Engineer: The target is a methyltransferase: MNEQEITNYVLSLIPKEEKDRVFKQEYCAIGTDFIGFMETYYYLSKIIPKEYTVYDFGCAYNPQCYLFQDHAKFIAVNPEEIDGKEVFKAPNCDFYRMTTKQFLEDIYEKKEKEFAICNYVPNWYKERSIDLVKLNFQNCYTFYPS

The starting antibody Fv is: VH: EVQLVESGGGLVQPGGSLRLSCAASGFTLSKEQMSWVRQAPGKGLEWVSVILSEIIITYADSVKGRFTISRHNSKNTLYLQMNSLRAEDTAVYYCARDLGYLDVWGQGTTVTVSS VL: DIVMTQSPSFLSASVGDRVTITCRASQGRKFRLAWYQQKPGKAPKLLIYAADKLHSGVPSRFSGSGSGTEFTLTISSLQPEDFATYYCQQLSFMLTLTFGQGTKLEIK

This is the structural model for those sequences.
Amino acid sequence: MNEQEITNYVLSLIPKEEKDRVFKQEYCAIGTDFIGFMETYYYLSKIIPKEYTVYDFGCAYNPQCYLFQDHAKFIAVNPEEIDGKEVFKAPNCDFYRMTTKQFLEDIYEKKEKEFAICNYVPNWYKERSIDLVKLNFQNCYTFYPS
Amino acid sequence: EVQLVESGGGLVQPGGSLRLSCAASGFTLSKEQMSWVRQAPGKGLEWVSVILSEIIITYADSVKGRFTISRHNSKNTLYLQMNSLRAEDTAVYYCARDLGYLDVWGQGTTVTVSS
Amino acid sequence: DIVMTQSPSFLSASVGDRVTITCRASQGRKFRLAWYQQKPGKAPKLLIYAADKLHSGVPSRFSGSGSGTEFTLTISSLQPEDFATYYCQQLSFMLTLTFGQGTKLEIK
């Protein structure tokens, strides 16, 4: 599927009430053909085993959490850039409004079955998130074309 | 500095097996995404396999079920186990560091499959 | 899924010429596109990543451009050491790599 088809698929997974809640605010970007944002999450959701806890650092508005709603847990982390904004939260999703460093220091406990995603988050942004993810997670996917 | 060195190529009969090695220096291989790319004589580049993590591994259709990518963290070494080799597997095999683009390449190791 | 087609397959040019190689993709992603140079008997070398960003140590006569489904590699003033085969490559949505078939550049 292309980015638009995947975005439409994610929208079909989201309950009406949740869509109404988040879309009442001004536009939130769910995906774009320029960066392949949702394409990567779709692929990872099919290949990461369902018993894994999935961490998403730099989750933005977090519609991708619905791609992982059958996984053991989806933990979404994003700093204050979207402060005061509603984000999507699937039933298995915990959202933390904090930096990657704050989350790793204050919340994170290492698990045997875990996978971290750091997709399109620049390493220079506030705290070198790619370096922190690679340091703390054996199983991770990181991407930013620097 | 940052280097990749392949080894283990050679002459093998069809149906045979061969294990390629790729030794990394100047970076921690287990923290990176790594690919194998091959090039048949006189032909273009063909991606073979990628290891994104210990649990996420993808293969080109032409090698699925016959090739296995793996790595040994303490040896800082990537492997490609090639089974049920065919004449069309004859190529130079490169390992490369994979950032979505291949920024570091080895010099390659030659595999020849011939009866 | 993603098909990468380079043109031309073969190009002959003189030292000092401006050379353009084109890569067409069935689905294009600027940030997912790279160009490589390969000389005979050698491993490929990265030239351009993210369609237009020059890799460290690559001469400034090389440049990349493009968006959508069409991308170009340009050599502004061809040098004798630029004879090689050039490949475009894209990262697929399945996180696999797809290469163009290559463009062989020969110096007249």

Analyst: All structures and binding changes here are computed predictions, unconfirmed by measurement.

Engineer: Numbering each chain sequentially, with H: for heavy, L: for light and no prefix for the target, is L:F93->V a gain, a loss or neutral for binding?

Analyst: A predicted loss. In CDR-L3, L:F93 rests against target E39. The valine design has no reliable pose, but its short side chain probably cannot cover the same surface. The starting design remains the template, the best so far, on which each replacement is made.

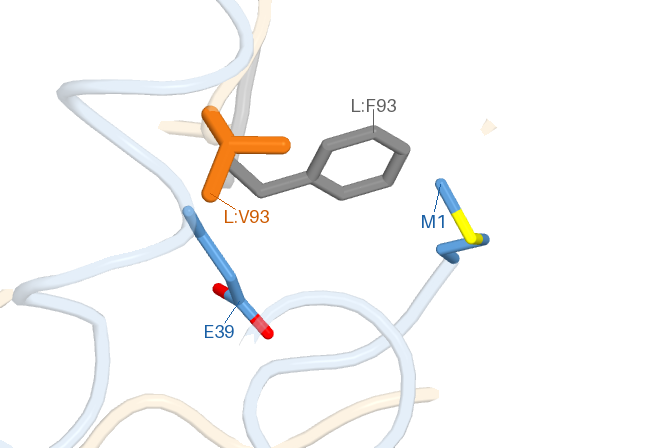
L:F93->V near target M1 and E39, with the old side chain gray, the new one orange and target residues blue. Here and below, any dashes link polar atoms that lie close in one sampled model; the discussion ignores those that don't recur across predictions.

Engineer: Is the H:G100->L design a better binder than the template?

Analyst: No, it is predicted to be poorer. H:G100 in CDR-H3 just grazes target F143. Where leucine would sit is uncertain; it may crowd that spot or disfavor a loop shape that glycine allows.

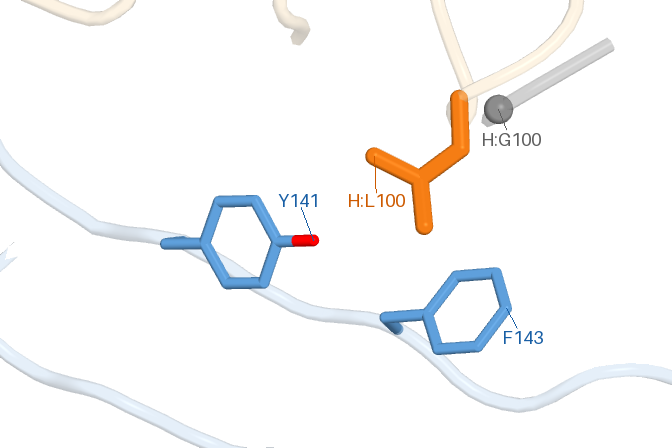
H:G100->L with target Y141 and F143.

Engineer: With H:L52->M, does binding suffer?

Analyst: Yes, it is expected to. H:L52 in CDR-H2 lies against the ring of target Y141. Methionine gives no dependable pose. It is also hydrophobic, but being unbranched and more flexible, it may fit that ring less snugly.

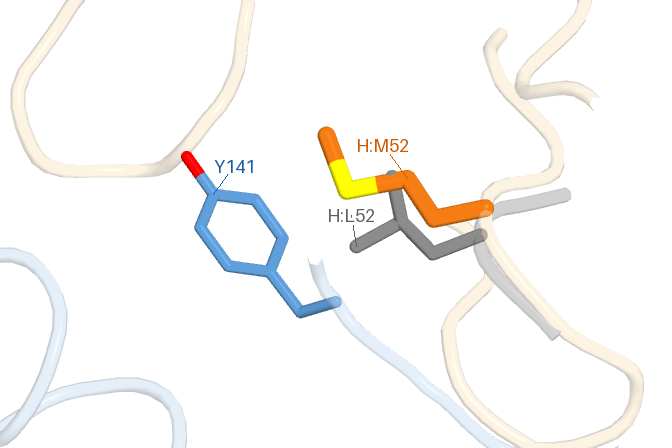
H:L52->M beside target Y141.

Engineer: So if I introduce L:L91->F, does binding go down?

Analyst: Yes, predicted binding drops. L:L91 in CDR-L3 sits against target F143. Two aromatic rings can pair well, but this space may only fit something leucine-sized. Without a trustworthy pose, that remains an inference.

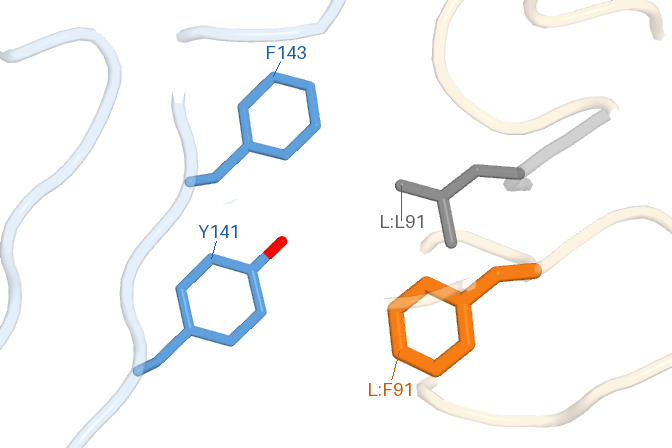
L:L91->F with target Y141 and F143.

Engineer: Summarise what H:Q33->Y does to binding.

Analyst: Reduced binding, as modelled. H:Q33 in CDR-H1 also leans on target Y141. The tyrosine design cannot be placed with confidence; a rigid ring may be too wide where slender glutamine fits.

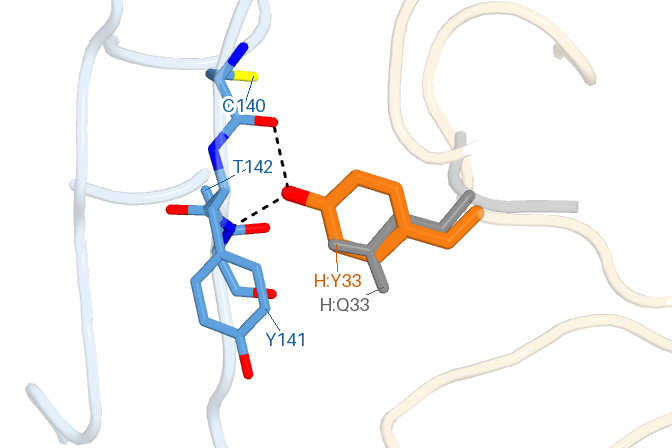
H:Q33->Y with target C140, Y141 and T142.

Engineer: Is H:Q33->F bad news for binding?

Analyst: Yes, predicted binding suffers, again with no settled pose. Both rings lose to glutamine, so tyrosine's hydroxyl is unlikely to be the problem. Bulk beside target Y141, or loss of the amide, would explain both.

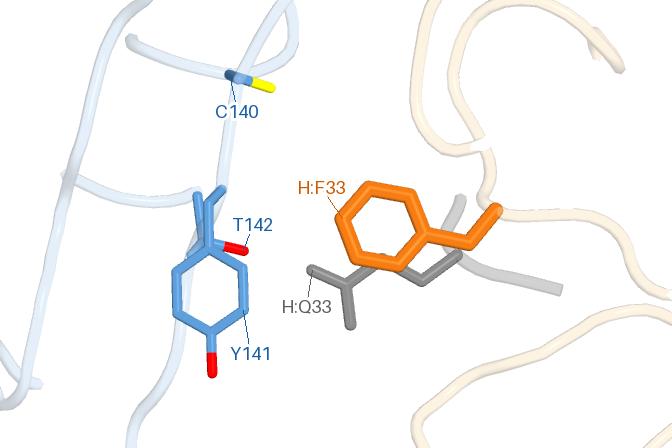
H:Q33->F with target C140, Y141 and T142.

Engineer: Label L:R32->S as gain, loss or neutral.

Analyst: A computed loss. L:R32 in CDR-L1 hydrogen-bonds to the backbone of G36 and to T40, in a helical part of the target. The new geometry is uncertain, but serine is probably too short to reach both.

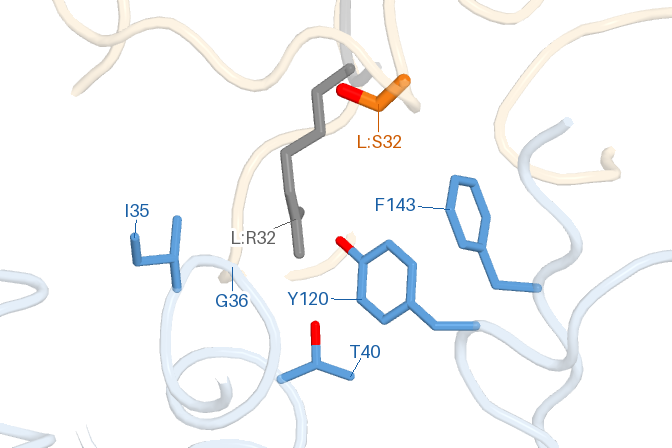
L:R32->S with target I35, G36, T40, Y120 and F143.

Engineer: Does the H:E54->Y design bind better than the template?

Analyst: No, it is expected to bind less well. H:E54 in CDR-H2 only brushes target Q138 and N139, and tyrosine yields no reliable pose, so the contacts do not explain the loss.

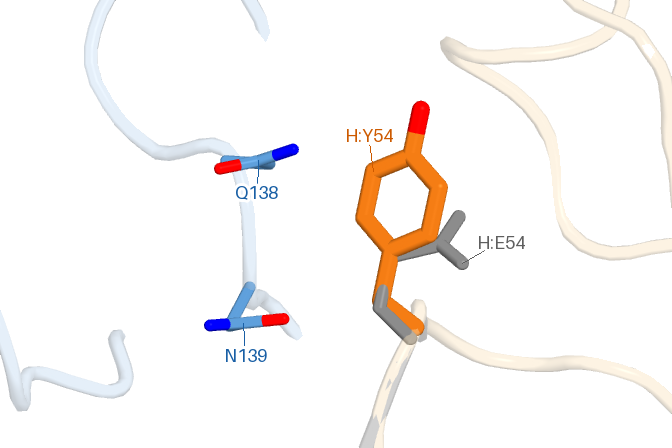
H:E54->Y near target Q138 and N139.

Engineer: If I make L:Y49->Q, does binding suffer?

Analyst: No, it is predicted to improve. L:Y49, a framework residue next to CDR-L2, lies against target P145 and S146 and hydrogen-bonds to the S146 backbone. Glutamine stays against P145 and bonds to that residue's backbone instead, while L:K53 gains contact with S146. A slimmer, flexible polar side chain may accommodate the target's C-terminal end better. This design becomes the template.

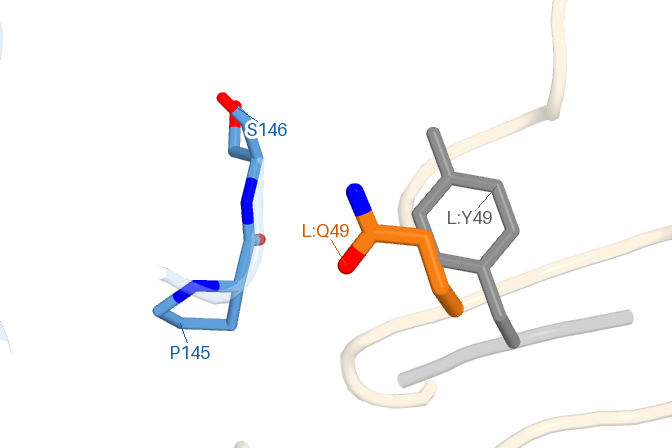
L:Y49->Q with target P145 and S146.

Engineer: If I introduce H:L52->A, does binding go down?

Analyst: Yes, predicted binding drops steeply. No pose is dependable, but alanine presumably gives up most of leucine's contact with target Y141. Given the milder loss with methionine, both hydrophobic bulk and shape seem to matter here.

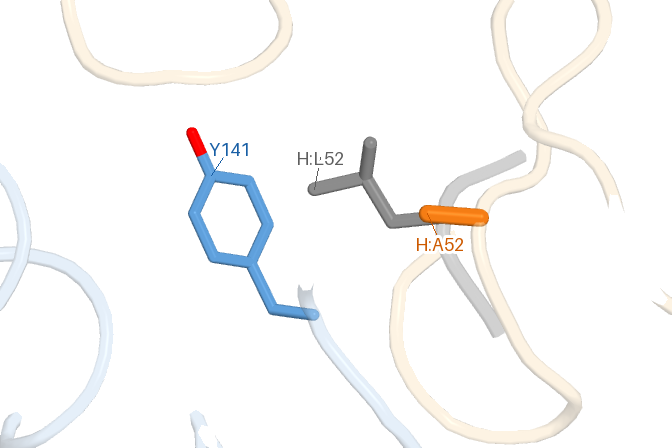
H:L52->A beside target Y141.

Engineer: Summarise the consequence of H:Y101->F.

Analyst: Enhanced binding, by prediction. H:Y101 in CDR-H3 hardly reaches target Y144, whereas phenylalanine settles against P145. Removing the hydroxyl may let the ring sit more comfortably on the nonpolar proline. Elsewhere, L:R29 loses its packing against target E3. The replacement joins L:Y49->Q in the template.

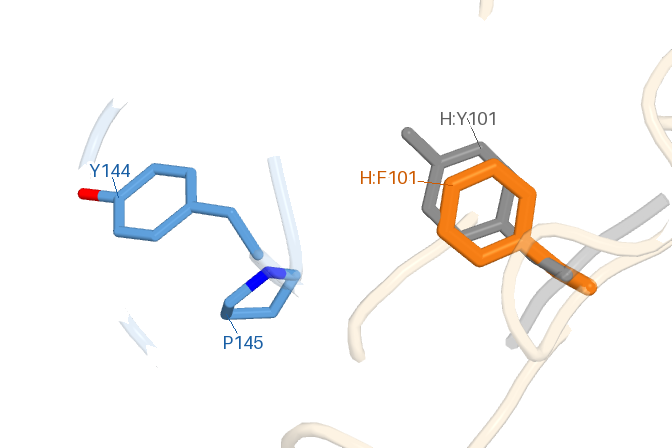
H:Y101->F with target Y144 and P145.

Engineer: Is H:K31->R bad news for binding?

Analyst: No, good news: modelled binding rises. H:K31 in CDR-H1 hydrogen-bonds to the backbone of target K134, while arginine only skims K134 and L135. Arginine keeps the positive charge and offers more hydrogen-bond donors, but these contacts do not account for the gain. It is carried into the template.

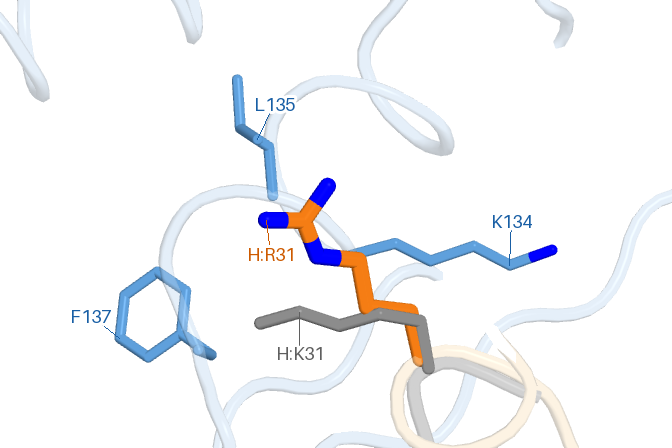
H:K31->R with target K134, L135 and F137.

Engineer: Gain, loss or neutral for H:R31->Y?

Analyst: A large predicted loss. Tyrosine presses against target L135, where arginine's contact is light, and H:S53 gains a hydrogen bond to target N139. However, H:F101 loses its packing on target P145. That, or removing the charge and flexibility that lysine and arginine share, may outweigh the new contacts. The template keeps arginine.

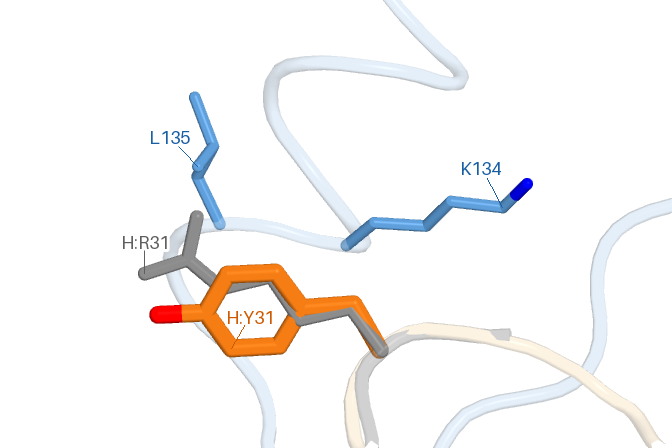
H:R31->Y with target K134 and L135.

Engineer: Is the H:I55->Y design a better binder than the template?

Analyst: No, it is predicted to be far poorer. H:I55 in CDR-H2 nestles among target Y52, F115 and N139. Tyrosine cannot be placed reliably; its long, polar-tipped ring may overfill a site suited to a compact hydrophobic group.

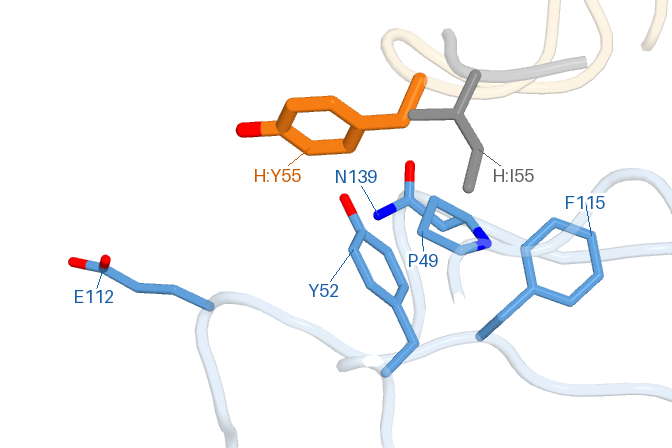
H:I55->Y with target P49, Y52, E112, F115 and N139.

Engineer: With L:F93->W, does binding suffer?

Analyst: No, it is expected to improve. Phenylalanine rests on target E39, while tryptophan also reaches I6, Y42 and Y43. Elsewhere, H:R31 gains packing against target L135, and L:R29 against target I35. Valine, phenylalanine and tryptophan rank in order of size, suggesting that this helical surface rewards broad coverage. This design becomes the template.

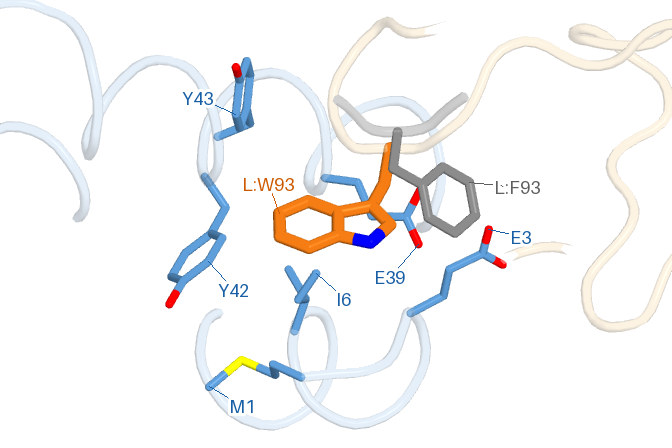
L:F93->W with target M1, E3, I6, E39, Y42 and Y43.

Engineer: Which design is best overall?

Analyst: The one combining L:Y49->Q, H:Y101->F, H:K31->R and L:F93->W. It is predicted to bind far better than the start, and its interface is modelled with confidence.

Its sequence is: VH: EVQLVESGGGLVQPGGSLRLSCAASGFTLSREQMSWVRQAPGKGLEWVSVILSEIIITYADSVKGRFTISRHNSKNTLYLQMNSLRAEDTAVYYCARDLGFLDVWGQGTTVTVSS VL: DIVMTQSPSFLSASVGDRVTITCRASQGRKFRLAWYQQKPGKAPKLLIQAADKLHSGVPSRFSGSGSGTEFTLTISSLQPEDFATYYCQQLSWMLTLTFGQGTKLEIK

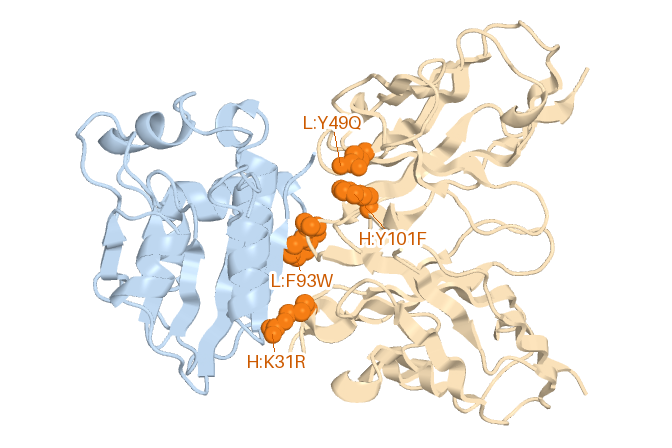
The whole final complex, with the target pale blue, the binder pale orange and side chains that differ from the start as orange spheres.

Engineer: What does this target want from a binder?

Analyst: On the target's strands, the predictions favor medium-sized, branched hydrophobic side chains: H:L52 on Y141, L:L91 on F143 and H:I55 on F115. Beside them they favor slender, polar H:Q33, which in the final model also hydrogen-bonds to the backbone of target T142.

On the helices, they favor a broad aromatic, L:W93, across target I6, E39, Y42 and Y43, along with long hydrogen-bond donors. L:R32 reaches target G36 and T40, and in the final model H:R31 bonds to the backbones of target K134 and L135. Salt bridges link H:E32 to target K134 and L:R29 to target E3 and E39, though no replacement tests them.

Near the target's C-terminus, they prefer L:Q49 and H:F101 to tyrosines, although neither is among the final model's main contacts.

They disfavor shortening H:L52, L:R32 or the aromatic at L:93, as well as methionine at H:52 and leucine at H:100. They also argue against adding rings indiscriminately: those tried at H:31, H:33, H:54, H:55 and L:91 all lower predicted binding.